Client: The target is a PAS domain-containing protein from Thalassospira.

Target sequence: MAYAQEVRIPHLPDDTDHRVRAYVETWWDAARNGQLPERKRLNADVLSQWRDDICIYEYLPESRDFVIRIDAPNIIEASGECYTGCSPRQIDLDFGTTVYPTLLEVIDTGKPAFQRVGYERAVWEEWLRIMLPVQTTDRSGKVIKQVFVTHFLYRG

Starting minibinder sequence: RERRRQLRREARERMRQGGTEEENNRDRRLNLKLIAEDAEEILVVYIAENEGDDSDEVKDDIKWLAYSFARYVERLRDFAEKIAQ

The two are predicted to dock like this:
């Protein structure tokens, strides 16, 4: 089977690349005493180093679902599919993954999720999937919850 | 968008089944083209839907969408150059 094997991990491995560790540290710096970071502190300029890696999912509280606002260029190239405008449920249907239930956990807890994701293409590849919750407000002051989802090649 | 998504799925399935290098390159180029068209449409629609909104949030969203579109155009160009070698 060429599908992902997903393993939850409590934190980044010790041998994680410095660029990936800096990404997670940037999120922690914005978190301010455990509060959910605001999008304005984690904007496209602040995150410029990782713009090709970041997917942005928006939580839809009325349906407890998500819509993918930005699909990361590096992930589309690897997967061969663009899911912008779709639910993560479609990703899970296409690949047998658990992206949707993991996102729900992230929204419900307000805490990051880390996973090792392995799959085989030409060789066995292992990726770190990182989910980082953030929030923003619309013009009416309504809180909008979002999740930054990234995949970084770890071994392959 | 749904039609472009369907065409991408069909191209991906053909590549999974194994084709000639030429057939697979054509499908890969088609996928990149369709993704770039989706990214352009998303950007243009977002700008139109938020005309007059000067908030930092909308400006940041436009930056993300514009970057995504530009990146796919770059990838399509890079792929075409690779094939031309």
């Amino acid at each position: 089977m060429a599908y992902a094997q997903e393993v939850r991990i409590p934190h980044l491995p010790d041998d994680t690349d410095h660029r990936v560790r800096a990404y997670v540290e940037t999120w922690w710096d914005a978190a301010r005493n455990g509060q959910l970071p605001e999008r304005k502190r984690l904007n496209a300029d602040v995150l410029s180093q990782w713009r090709d890696d970041i997917c942005i999912y928006e939580y839809l509280p009325e349906s407890r679902d998500f819509v993918i606002r930005i699909d990361a260029p590096n992930i589309i190239e690897a997967s061969g599919e663009c899911y912008t405008g779709c639910s993560p449920r479609q990703i899970d249907l296409d690949f047998g993954t658990t992206v949707y239930p993991t996102l729900l956990e992230v929204i419900d807890t307000g805490k990051p999720a880390f996973q090792r994701v392995g799959y085989e293409r030409a060789v066995w590849e292992e990726w770190l999937r990182i989910m980082l919750p953030v929030q923003t407000t619309d013009r009416s002051g309504k809180v909008i919850k979002q999740v930054f989802v990234t995949h970084f090649l770890y071994r392959g | 968008r749904e039609r472009r998504r369907q065409l991408r799925r069909e191209a991906r399935e053909r590549m999974r089944q194994g084709g000639t290098e030429e057939e697979n390159n054509r499908d890969r180029r088609l996928n990149l083209k369709l993704i770039a068209e989706d990214a352009e449409e998303i950007l243009v629609v977002y700008i139109a839907e938020n005309e007059g909104d000067d908030s930092d949030e909308v400006k940041d969203d436009i930056k993300w969408l514009a970057y995504s579109f530009a990146r796919y155009v770059e990838r399509l160009r890079d792929f075409a150059e690779k094939i031309a070698q």

Consultant: All structures and changes in binding discussed here are predictions, not measurements.

Client: What does p.Arg5Phe do in the binder's first helix?

Consultant: Predicted binding is about the same, so the starting design remains the reference. Arginine forms a salt bridge with target Glu81 and a hydrogen bond to the Cys82 backbone. Phenylalanine instead rests against target Cys86, which may offset those losses.

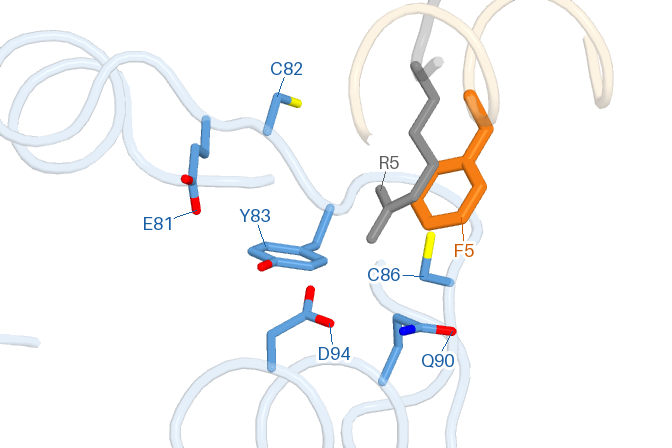
The p.Arg5Phe site, with the old side chain gray, the new one orange, and target residues including Glu81, Cys82 and Cys86 blue. Only one of the repeated predictions is pictured each time, with dashes for its possible hydrogen bonds; the text follows the consensus of the predictions, so the two can differ.

Client: How about p.Ser68Asn/p.Tyr72His in the third helix?

Consultant: This mutant is expected to be a much stronger binder and becomes the reference. Serine only grazes target Asp71, whereas asparagine hydrogen-bonds to its backbone and meets target Pro73. Histidine lacks tyrosine's bond to that backbone but still lies against target Pro73 and Ile76. Asparagine's longer reach may let it take over the bond while a smaller ring fits alongside, though neither substitution can be credited alone.

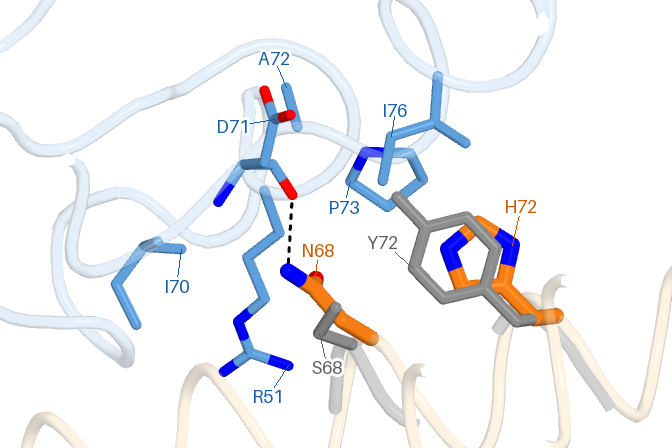
Substitutions p.Ser68Asn/p.Tyr72His beside target Asp71, Pro73 and Ile76.

Client: And p.Glu57Thr, earlier in that helix?

Consultant: It is predicted to strengthen binding and is carried forward. Glutamate contacts target Thr136 and Gln146 but sits near the target's similarly charged Glu58. Threonine is neutral and hydrogen-bonds to Thr136, so relief of repulsion is a plausible explanation.

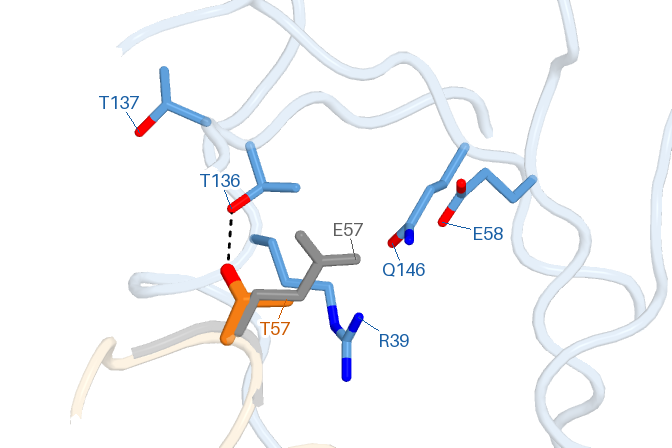
The p.Glu57Thr site with target Glu58, Thr136 and Gln146.

Client: What happens with p.Arg12Gln in the first helix?

Consultant: Expected affinity hardly moves, and the reference stays. The salt bridge to target Glu81 disappears, but glutamine's amide bonds to the backbones of target Ser79 and Gly80, perhaps compensating.

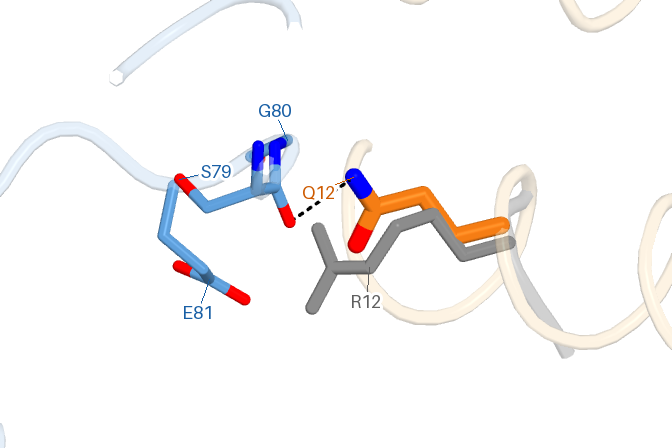
Substitution p.Arg12Gln near target Ser79, Gly80 and Glu81.

Client: What about p.Leu7Arg/p.Ile35Phe, in the first and second helices?

Consultant: It is a comparable predicted binder and is not adopted. Neither residue at binder position 7 steadily engages the target. Phenylalanine keeps isoleucine's contact with target Ile76 and also reaches Gly80, with no evident benefit from the added bulk.

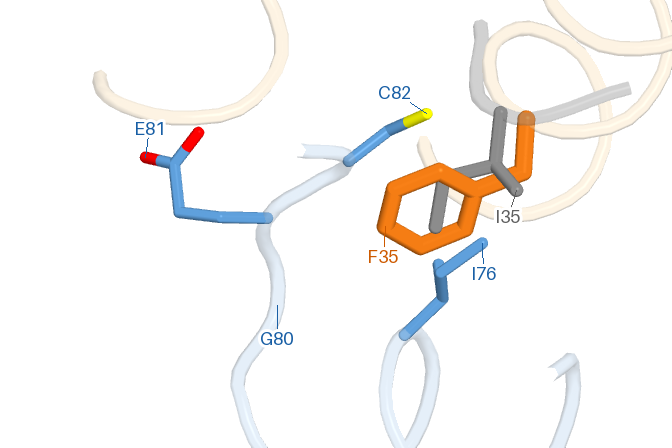
The p.Ile35Phe site with target Ile76 and Gly80.

Client: How does p.Asn68His/p.Arg75Asn fare in the third helix?

Consultant: Predicted affinity is similar, so the reference holds. Histidine preserves asparagine's contacts and adds a bond to the target's Arg51 backbone. Shortening binder Arg75 removes salt bridges to target Asp52 and Glu77, plus hydrogen bonds to Pro73 and Asn74. A gain at one position may mask a loss at the other.

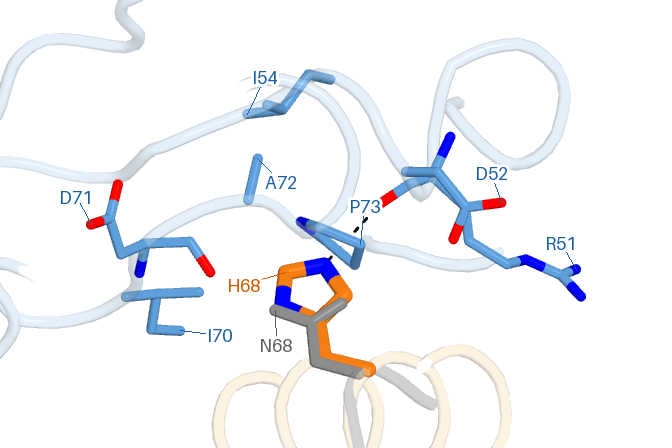
Substitution p.Asn68His among target Arg51, Asp71 and Pro73.

Client: And p.Arg1Thr/p.His72Leu, at the amino terminus and in the third helix?

Consultant: That is expected to reduce affinity greatly, and it is set aside. Threonine loses arginine's hydrogen bond to the target's Thr84 backbone. Leucine still meets target Ile76 but leaves Pro73, which both histidine and tyrosine contact. Flat aromatic rings often sit well against proline, so losing the ring may matter, but the terminal substitution could also be responsible.

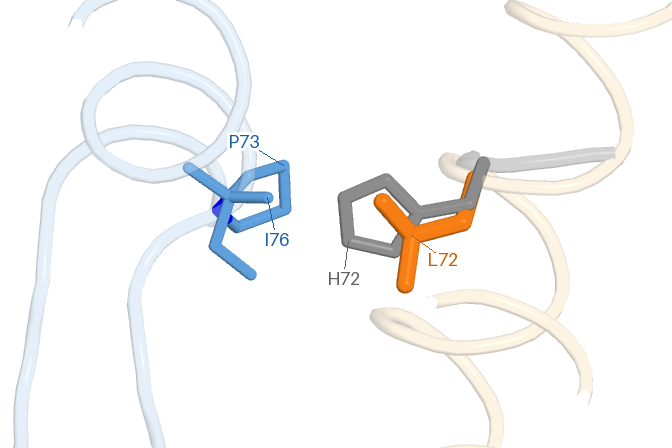
The p.His72Leu site beside target Pro73 and Ile76.

Client: What of p.Asp53Tyr/p.Arg75Asn, pairing a loop position with the third helix?

Consultant: It is a poorer predicted binder, and the reference is kept. Tyrosine maintains aspartate's contact with target Arg139 and adds a backbone hydrogen bond, while asparagine again gives up the polar network of binder Arg75. In both Asn75 mutants, binder Tyr67 also loses target Asp52. These losses may go uncompensated here, although a cost from Tyr53 cannot be excluded.

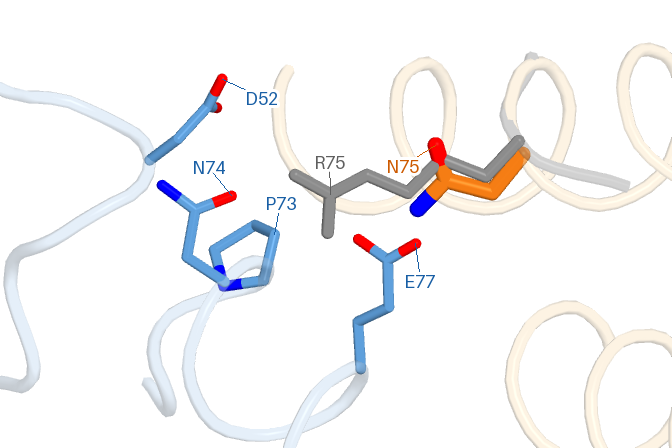
Substitution p.Arg75Asn with target Asp52, Pro73, Asn74 and Glu77.

Client: What does p.Lys63Asn/p.Arg71Lys do in the third helix?

Consultant: It leaves predicted binding essentially unchanged and is not retained. Asparagine drops the salt bridge to target Asp45. Lysine at binder position 71 conserves the positive charge, bridging to target Asp52 and touching Pro73 as arginine does, though binder Arg75 loses its own bridge to Asp52.

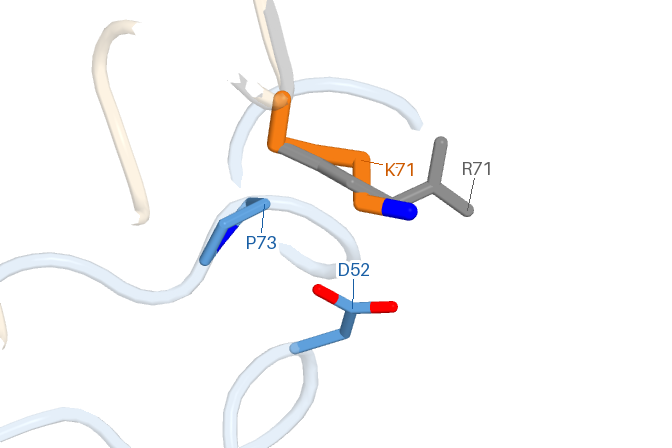
The p.Arg71Lys site with target Asp52 and Pro73.

Client: How about p.Ile35Tyr/p.Asp53Ser, in the second helix and the following loop?

Consultant: No clear change in affinity is expected, so the reference stands. Tyrosine leans on target Ile76 just as isoleucine does. Serine largely withdraws from target Arg139, which gains a backbone hydrogen bond with binder Glu49. Both positions seem tolerant.

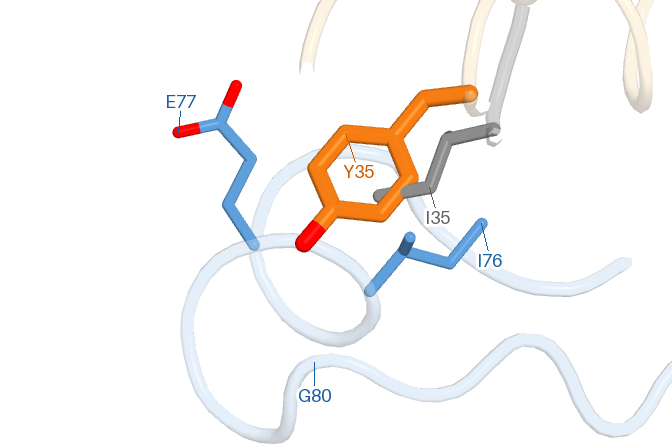
Substitution p.Ile35Tyr near target Ile76, Glu77 and Gly80.

Client: And p.Arg16Ala/p.Arg71Lys, in the first and third helices?

Consultant: Predicted binding is level with the reference, which stays. Binder Arg16 only brushes target Met1, so alanine has little to lose. Lysine again keeps the pairing with target Asp52.

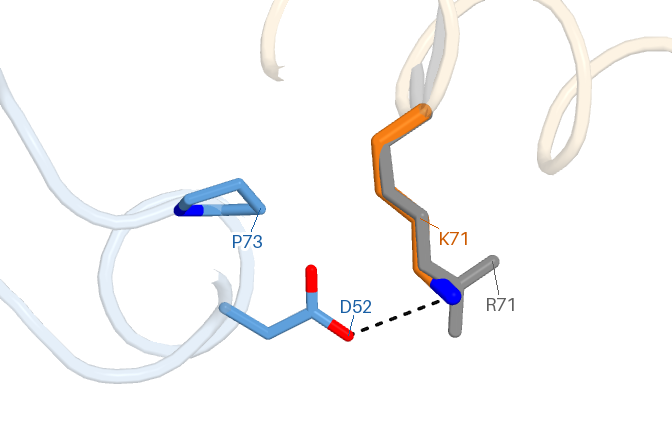
Target Asp52 and Pro73 around p.Arg71Lys.

Client: What comes of p.Arg9Lys/p.Arg12Thr in the first helix?

Consultant: This mutant is expected to bind about equally well and is not carried forward. Either residue at binder position 9 only skims target Glu81. Threonine loses arginine's contacts with target Gly80 and Glu81 without replacing them. That suggests binder position 12 contributes little, and that the earlier glutamine may need no compensating bonds.

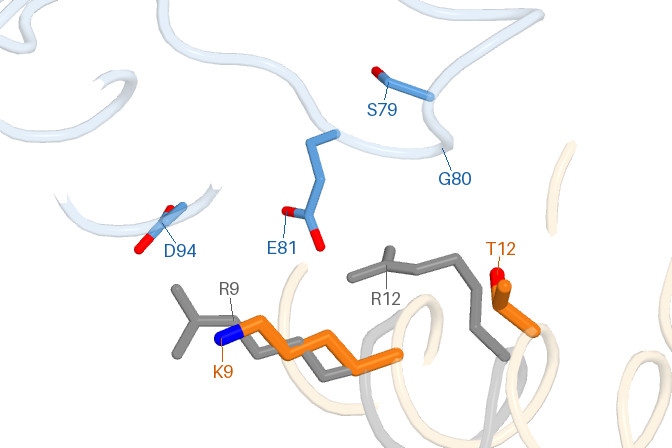
Substitutions p.Arg9Lys/p.Arg12Thr with target Ser79, Gly80 and Glu81.

Client: How does p.Tyr67Asp/p.Arg75Lys compare, in the third helix?

Consultant: Modelled affinity is much the same, leaving the reference in place. Aspartate exchanges tyrosine's hydrogen bond to target Asp52 for a salt bridge with neighbouring Arg51. Lysine keeps part of arginine's network, bonding to target Asn74 and Glu77. Each new side chain finds an opposite charge, which may explain the tolerance.

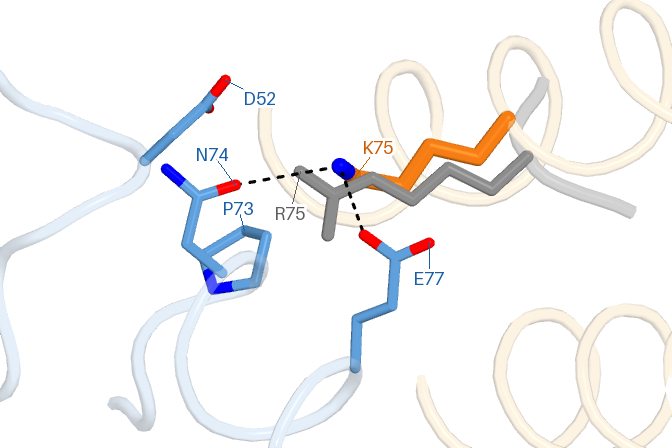
The p.Arg75Lys site with target Asp52, Asn74 and Glu77.

Client: What about p.Asn31Gln/p.Arg71Lys, in the second and third helices?

Consultant: It is predicted neither to strengthen nor to weaken binding appreciably, and is not kept. Neither amide at binder position 31 makes a lasting target contact, and lysine once more stands in for arginine against target Asp52.

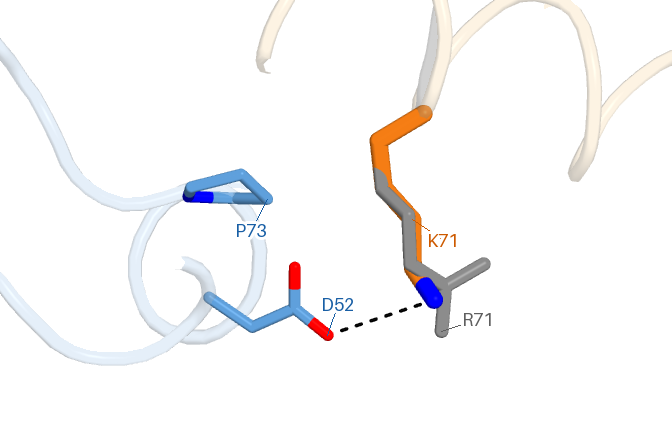
Substitution p.Arg71Lys next to target Asp52 and Pro73.

Client: And p.Lys63Val alone, in the third helix?

Consultant: Expected affinity is about unchanged, so the reference keeps lysine. Valine cannot form the salt bridge to target Asp45 and scarcely reaches Ala44. Together with the earlier asparagine, this suggests the bridge is dispensable.

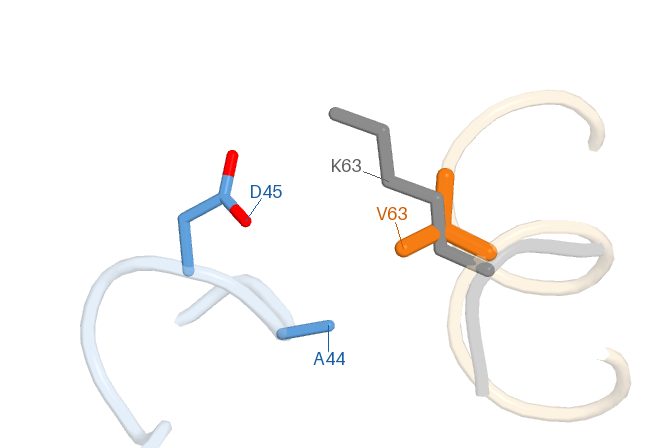
The p.Lys63Val site with target Ala44 and Asp45.

Client: What happens with p.Asn31Glu/p.Trp64Phe, in the second and third helices?

Consultant: The pair is expected to enhance affinity, and this mutant becomes the reference. Phenylalanine occupies tryptophan's largely hydrophobic site among target Ala44, Arg51, Ile54, Ile56 and Ile70, without reaching Leu47. Glutamate makes only glancing contact with target Gly80, where asparagine has no steady partner. The smaller ring may fit more comfortably, but the contacts do not clearly explain the gain or assign it to either substitution.

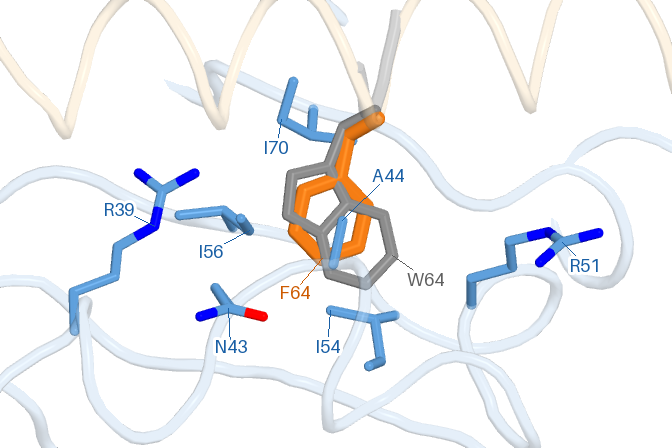
Substitution p.Trp64Phe among target Ala44, Arg51, Ile54, Ile56 and Ile70.

Client: How about p.Thr57Val/p.Phe64Tyr in the third helix?

Consultant: It is a similar predicted binder, so the reference remains. Valine stays against target Thr136 but loses the hydrogen bonds threonine makes in this reference to Thr136 and the Thr137 backbone. Tyrosine contacts the same residues as phenylalanine. This supports the inference that removing the negative charge at binder position 57 matters more than hydrogen bonding.

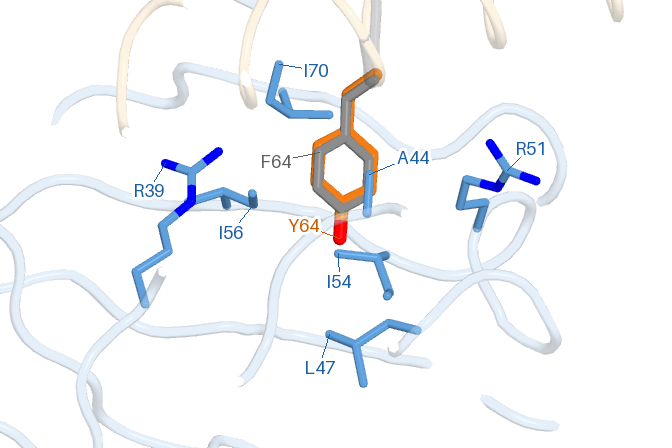
The p.Phe64Tyr site with target Ala44, Arg51, Ile54, Ile56 and Ile70.

Client: Which design is best overall?

Consultant: The one carrying p.Asn31Glu/p.Glu57Thr/p.Trp64Phe/p.Ser68Asn/p.Tyr72His, which is expected to be a much stronger binder than the start.

Its sequence: RERRRQLRREARERMRQGGTEEENNRDRRLELKLIAEDAEEILVVYIAENEGDDSDTVKDDIKFLAYNFARHVERLRDFAEKIAQ

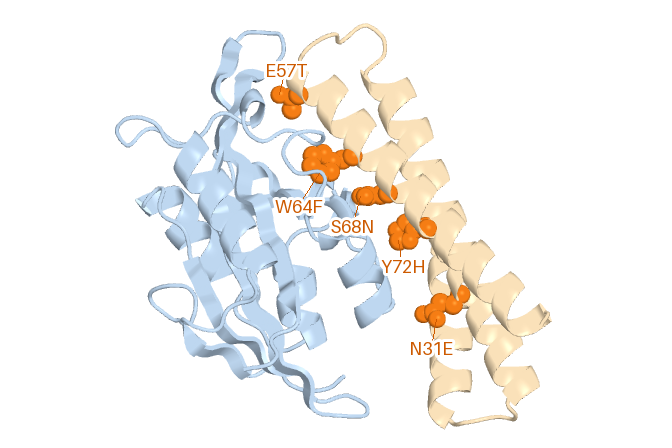
The whole final complex, with the target pale blue, the binder pale orange and side chains that differ from the start as orange spheres.

Client: What does this target want from a binder?

Consultant: The predictions favor an interface carried by the binder's third helix. They favor a small neutral residue, threonine or valine, at position 57 near target Glu58, and phenylalanine or tyrosine at 64 against the target's isoleucines, both assessed alongside binder Glu31. Position 68 appears to suit a hydrogen-bonding side chain that reaches the target's Asp71 backbone, together with histidine at 72 against target Pro73 and Ile76. Arginine or lysine at 71 and 75 complements target Asp52 and Glu77. Binder Asp60 and Asp61 pair with target Arg39, although no mutant tests their importance.

Binder positions 5, 12, 35 and 63 tolerate the substitutions tried, without predicted gain. The predictions argue against glutamate at 57, against leucine at 72 combined with loss of Arg1, and against shortening Arg75 to asparagine alongside tyrosine at 53.